The starting design is an 83-residue helical minibinder that lays its first and third helices against a gamma-glutamylcyclotransferase family protein from Confluentibacter.

Target sequence: MGFLFVYGTLMHTANNGVSRFLRAHSEFVGDAYIYGRLYDLGDYPGAVPSGDASERVYGHVFKVMDADAVFKVLDDYEGIGDGDPHVYAYVRRSVTAYLGDGTEVSTWFYAYHFPTDALRLIPSGRYLNT

Starting binder: SPLTLAEMERVLKELRRKSEEALKKANEENRRRLAEIFAEIDEAQRLVEAAKGGGERRISAVREIVYDIMVLVHDVNRRVREQ

Predicted structure:
Amino acid sequence: MGFLFVYGTLMHTANNGVSRFLRAHSEFVGDAYIYGRLYDLGDYPGAVPSGDASERVYGHVFKVMDADAVFKVLDDYEGIGDGDPHVYAYVRRSVTAYLGDGTEVSTWFYAYHFPTDALRLIPSGRYLNT
Amino acid sequence: SPLTLAEMERVLKELRRKSEEALKKANEENRRRLAEIFAEIDEAQRLVEAAKGGGERRISAVREIVYDIMVLVHDVNRRVREQ
Repeated sequence: MGFLFVYGTLMHTANNGVSRFLRAHSEFVGDAYIYGRLYDLGDYPGAVPSGDASERVYGHVFKVMDADAVFKVLDDYEGIGDGDPHVYAYVRRSVTAYLGDGTEVSTWFYAYHFPTDALRLIPSGRYLNT
Repeated sequence: SPLTLAEMERVLKELRRKSEEALKKANEENRRRLAEIFAEIDEAQRLVEAAKGGGERRISAVREIVYDIMVLVHDVNRRVREQ
């Protein structure tokens, strides 16, 4: 079994087909953050990890059941394939997530992989899906 | 590190392939988006070719266009998955 940190369209409050699939195959663990930077890409966000402890991305941790099968679906949702790595906007990486009670959890998350120089930073680290 | 012209050529070919796969599943709205993306890829391929032997300012301008297309292809593939 594996843990997943989500910060955008897969969050517990989201209501799309893939977010519902995730919830049906996982247990919601709680609110959490990682050290990272969050960027606004219009209809969806992108996060990158950061070594700067003042930079946080807030989201949710899920405990994923049947991890291999579920991550195959999620990787496809995020557009990850086996071709030239330059063309994939996201890569699944390992990161430490911090729960509200201080618990540290090693999680997977989908890190944005394209250049961020021209992207709008979300200073709060919180993606607001309206 | 920034994409080289050779990498841009390779990326544009892969972006076309991804877009062709998306086209097989696209509804009418997303087919229109893909038509625009194919036109952008065509133009970017011409610009990459024209930038060979050019200065860094010209190469950098083309690189920004290639990055924009990478985002457009990701966006339309996401829309096709969610249609």

All structures and binding effects here come from computation rather than experiment.

The binder's L3, in the opening loop, rests on target H86, while V11, E14, L15 and K18 of helix 1 gather around target V87. On helix 3, Y67 meets target P115, M70 and V71 cover target F114, and H74, D75 and R78 surround target Y44. Near the end of that helix, R79 forms a salt bridge with target D43, and R81 hydrogen-bonds to the backbone of target Y77.

The first design carries the binder replacements E7G and D75N. E7, on helix 1, only grazes target H86, while D75 hydrogen-bonds to target Y44. It ranks far lower than the start. No reliable pose emerges, so contacts cannot explain the drop. Glycine may loosen helix 1, but its effect cannot be separated from that of the asparagine.

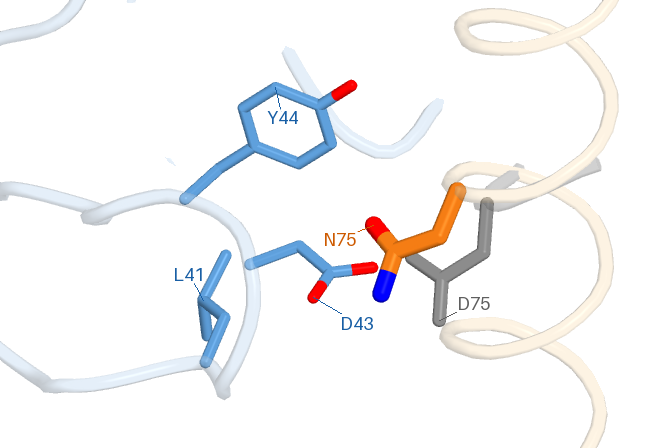
D75N beside target L41, D43 and Y44, with the old side chain in gray, the new one in orange and target residues in blue. These views use one predicted model apiece and draw its polar contacts as dashes; the description keeps to bonds found in a majority of the models.

R78F and R81A replace the arginines that touch target Y44 and the backbone of target Y77. The modelled interaction gets weaker. F78 lies against target T9, D43 and Y44, A81 has no lasting contact, and binder K18 gains a hydrogen bond to the backbone of target G79. The ring's packing probably cannot make up for losing positive charges beside an acidic surface.

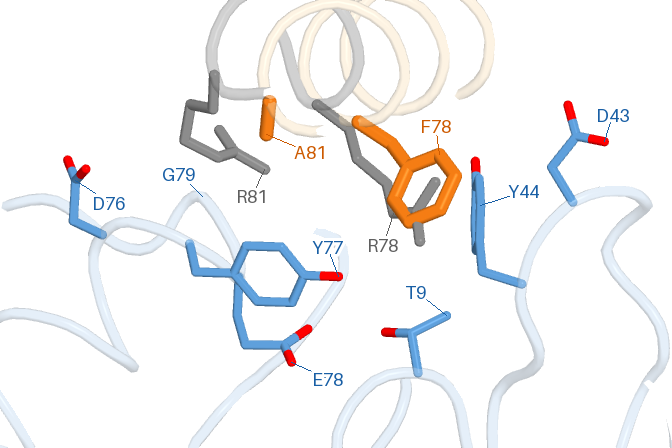
R78F and R81A among target T9, D43, Y44, D76, Y77 and E78.

E14V and M70Y alter a contact on each helix, E14 with target V87 and M70 with target F114. This is a much poorer predicted binder than the start, and its placement is uncertain. A rigid ring may not fit where methionine can bend, and valine suits a helix less well than glutamate.

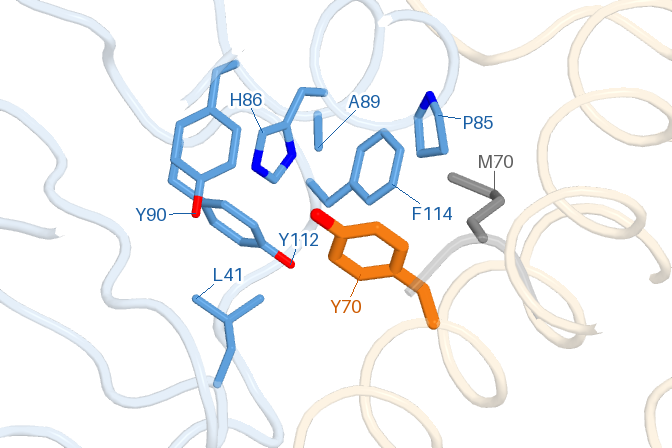
M70Y near target H86, A89, Y90, Y112 and F114.

In the next design, E7D shortens the side chain that brushes target H86, and H74R replaces a ring seated among target Y44, A89 and Y90. It scores far below the start. There is no dependable complex to inspect, though a long, charged arginine may be hard to accommodate between the target's tyrosines.

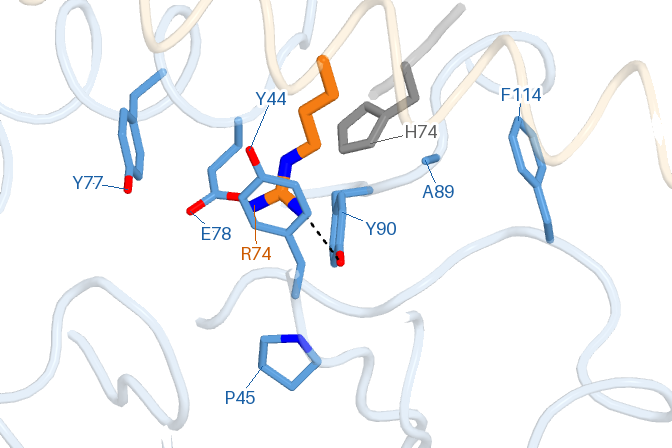
H74R with target Y44, E78, A89 and Y90.

N27R changes a loop residue with no regular target contact, and D75G removes the side chain that hydrogen-bonds to target Y44. The modelled interaction gets stronger, and both replacements are carried forward in the best design so far. R27 still has no partner, G75 only skims target Y44, and binder R78 gains a hydrogen bond to target T9. The aspartate's bond is evidently dispensable here. Removing a negative charge near target D43 may help or may free R78, although the charge added by R27 could also contribute.

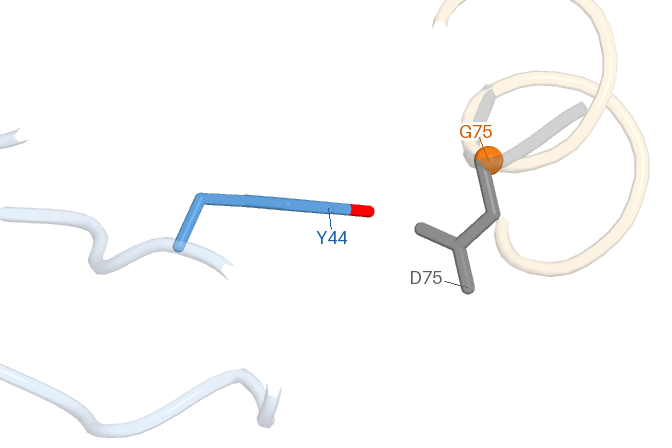
D75G next to target Y44.

On this new background, E14K and L15M replace two helix 1 residues that lean on target V87. The design ranks lower than the best design so far. The binder shifts, with K14 hydrogen-bonding to target Y88 and M15 out of contact. Binder L3 reaches target V87, and binder E7 bonds to target H86 but sits near the like charge of target D84. Meanwhile binder V11, V71 and H74 lose their packing against target H86, F114 and A89, respectively, which may outweigh the gains.

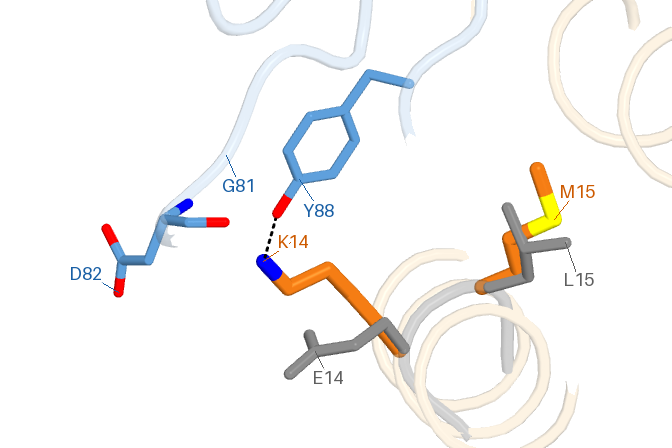
E14K and L15M near target G81, D82 and Y88, with the old binder overlaid on the new pose.

R78P and R81A come next. In the best design so far, R78 lies along target Y44 and hydrogen-bonds to target T9 and Y77, while R81 bonds to the backbone of target D76 and Y77. Predicted binding is far weaker, and no clear pose is found. Neither new side chain can donate those bonds, and proline is also likely to distort helix 3.

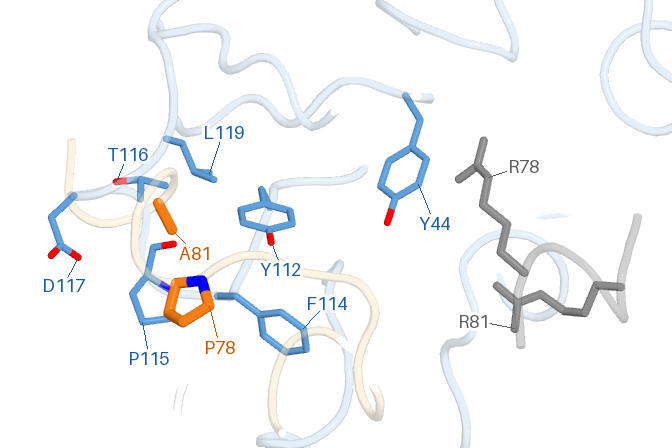
R78P and R81A overlaid on the earlier pose, with target Y44, Y112, F114 and P115.

M70F and H74W put larger rings where methionine touches target F114 and histidine touches target Y44, A89 and Y90. The result falls far below the best design so far and cannot be placed with confidence. Together with M70Y and H74R, this suggests limited room along this stretch of helix 3, although none of these replacements is tested alone.

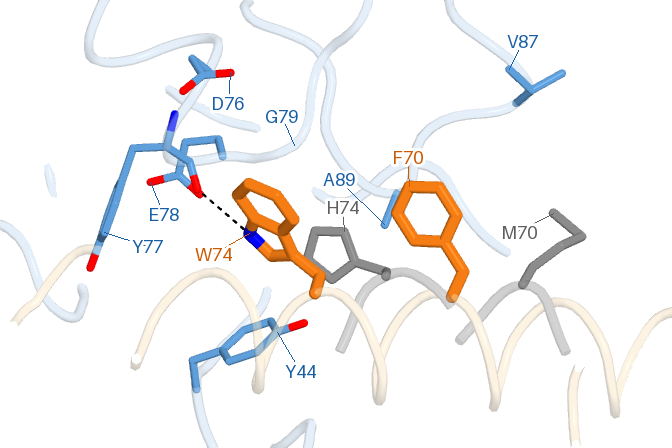
H74W and M70F with target Y44, Y77, E78, V87 and A89.

R78Q and R81K keep polar side chains at the positions that bond to target T9, D76 and Y77. The modelled interaction again gets much weaker, leaving the binder's position unresolved. Glutamine lacks the charge, and lysine lacks arginine's flat head with its several hydrogen-bond donors, so being polar is probably not enough for this pair.

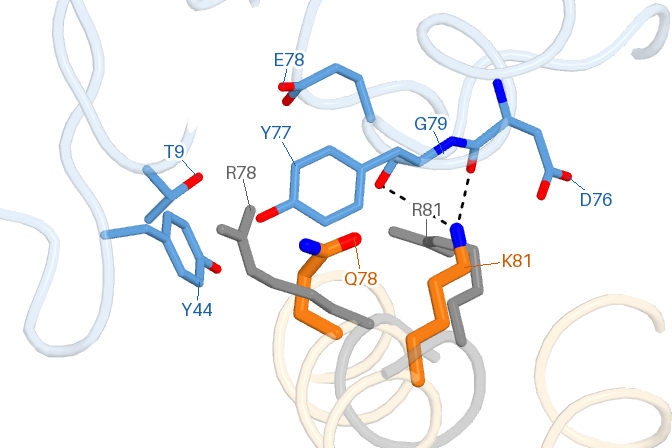
R78Q and R81K facing target T9, Y44, D76, Y77 and E78.

E7S and E14I replace helix 1 glutamates that now rest against target H86 and V87, respectively. This design ranks far lower than the best design so far. I14 keeps the contact with target V87, but S7 makes none, and binder V11 also parts from target H86. Losing the hold on that histidine is a plausible cause, and a more hydrophobic residue at position 14 does not compensate.

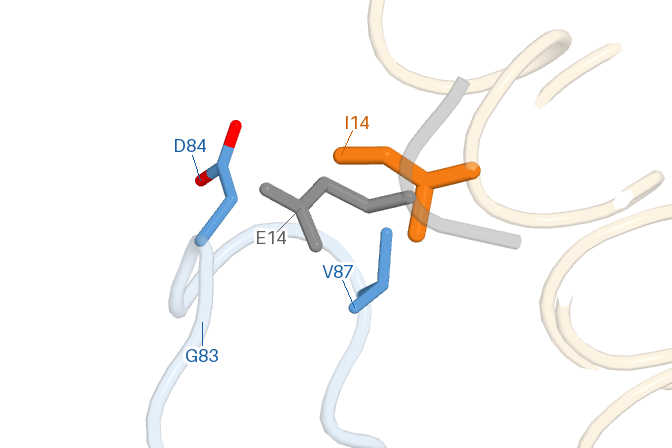
E14I beside target G83, D84 and V87.

K18Q changes a lysine that touches target V87 and bonds to the backbone of target G79, while R78Q changes the arginine at target T9, Y44 and Y77. The pair makes a far poorer predicted binder, with no trustworthy pose. Each replacement removes a positive charge facing an acidic region, which may account for the loss.

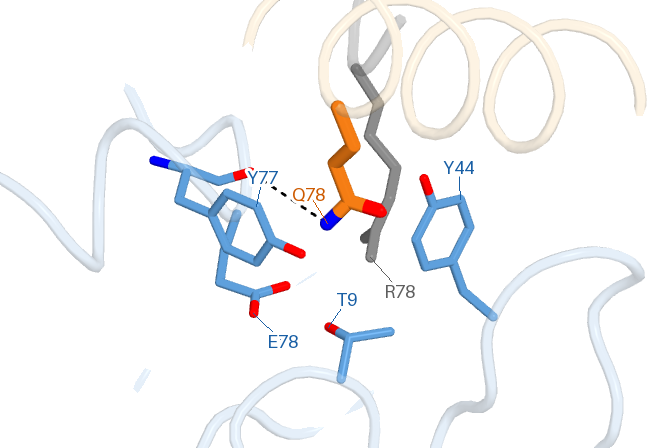
R78Q with target T9, Y44, Y77 and E78.

Another design combines R78Q, at the same contact, with R81G, which deletes the side chain reaching target D76 and Y77. It scores far below the best design so far, and the binder finds no settled position. Lost arginine bonds are a likely reason, and glycine may also fray the end of the helix.

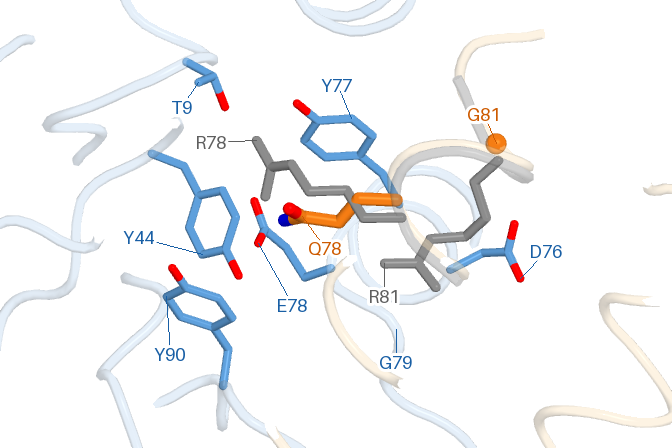
R78Q and R81G superimposed on the earlier pose, near target T9, Y44, D76 and Y77.

E7F puts an aromatic ring at the contact with target H86, and V71A trims a side chain lying against target F114. The modelled interaction becomes much weaker, and the pose is too uncertain to read. Alanine may leave a gap in the hydrophobic contact, or phenylalanine may fit poorly by the target loop.

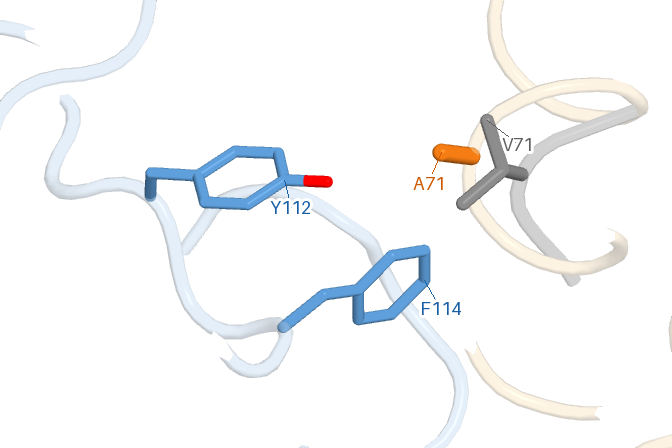
V71A near target Y112 and F114.

V71E brings a charge to that contact with target F114, while R78K swaps the arginine bonded to target T9 and Y77 for another basic residue. The design ranks far below the best design so far. E71 still touches target F114 and adds a hydrogen bond to target Y112, but K78 keeps only the packing against target Y44. Charge alone seems not to reproduce arginine's bonds, and partly burying a glutamate may carry its own cost.

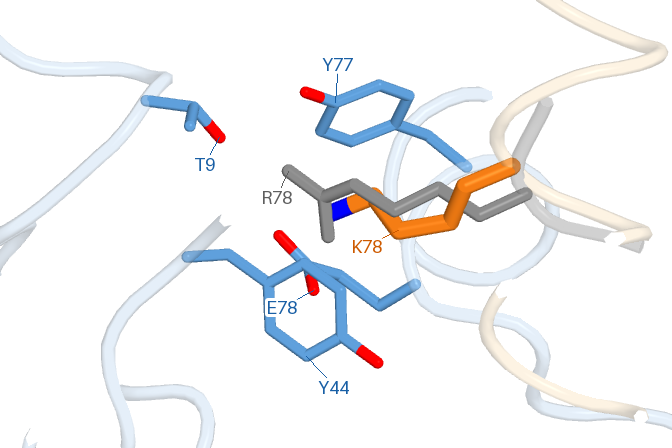
R78K among target T9, Y44, Y77 and E78.

Y67F takes the hydroxyl from the ring on target P115, and E82D shortens a helix 3 glutamate that both touches and hydrogen-bonds to target Y77. Predicted binding drops sharply, with no convincing placement on the target. Aspartate may fall short of target Y77, or the hydroxyl may matter in a way the contacts do not show.

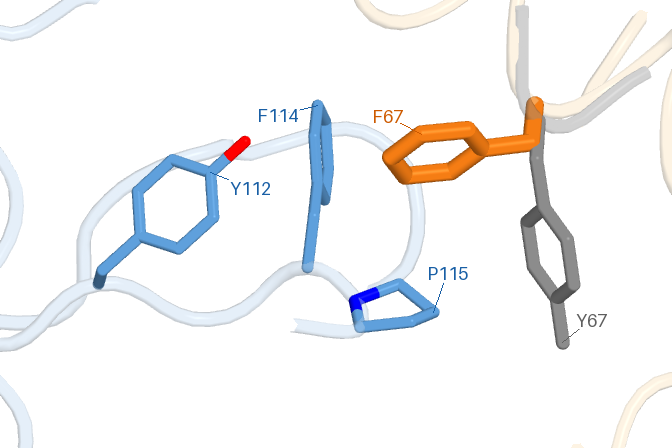
Y67F set onto the earlier pose, beside target Y112, F114 and P115.

S1G changes the first residue, which has no stable target contact, and M70I puts a branched side chain where methionine meets target F114. This design scores above the best design so far, and both replacements are kept. The pose shifts, the backbone of G1 hydrogen-bonds to target H86, and I70 stays on target F114. Binder L3 gains target V87, and binder E7 bonds to target H86 while approaching the like charge of target D84. Binder V11 leaves target H86 and V87, and binder E14 also leaves V87. A more flexible terminus and a compact hydrophobic residue may each favor this seating, but their shares are unknown.

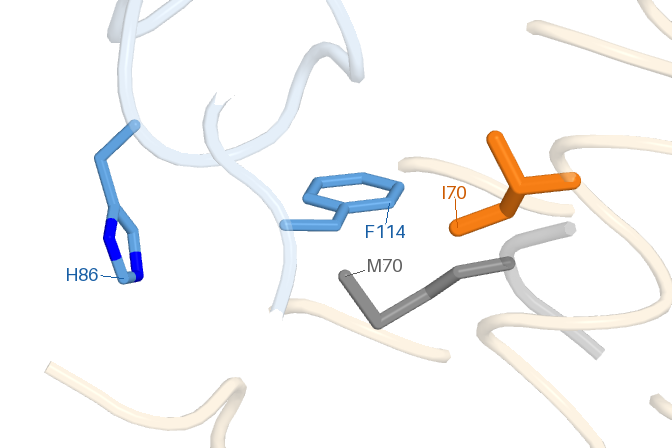
M70I with target H86 and F114.

That design is the best overall, a far better predicted binder than the start, with a confidently modelled interface. It carries S1G, N27R, M70I and D75G.

Final binder: GPLTLAEMERVLKELRRKSEEALKKAREENRRRLAEIFAEIDEAQRLVEAAKGGGERRISAVREIVYDIIVLVHGVNRRVREQ

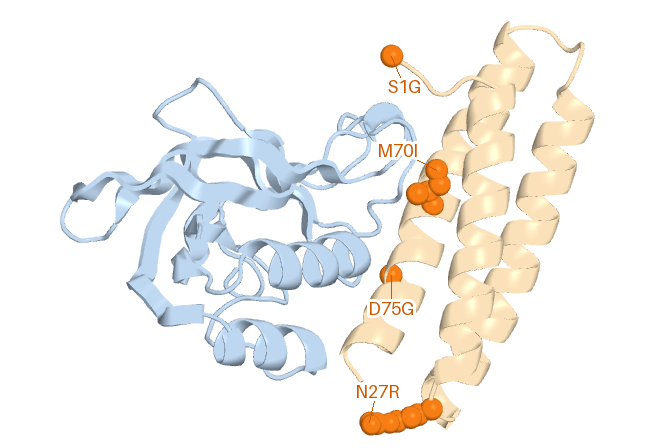
The whole final complex, with the target in pale blue, the binder in pale orange and side chains that differ from the start as orange spheres.

The predictions favor a binder that presents arginines from the end of helix 3 to the target's acids and tyrosines. In the final design, binder R78 hydrogen-bonds to target T9 and Y77 and forms a salt bridge with target E78, while binder R79 and R81 pair with target D43 and D76. Every design that replaces R78 ranks lower, though always with a second replacement. Binder E82 extends this polar patch by bonding to target Y77 and, backbone to backbone, target G17.

Earlier on helix 3, the favored binder has tyrosine at 67 against target F114 and P115, and an aliphatic residue such as isoleucine at 70 on target F114. Valine at 71 ends up against target Y44, histidine at 74 fits among target Y44, E78 and Y90, and position 75 needs no side chain. At the other end of the chain, binder G1, L3 and E7 hold target H86, with the latter two also covering target V87, while binder E14 and K18 hydrogen-bond to target Y88 and the backbone of target G79.

As far as paired replacements can show, the predictions disfavor aromatic rings at binder position 70, larger residues at 74, alanine or glutamate at 71, and giving up the glutamates at 7 and 14 or the arginines at 78 and 81. Even conservative swaps, such as Y67F with E82D, can be costly to predicted binding.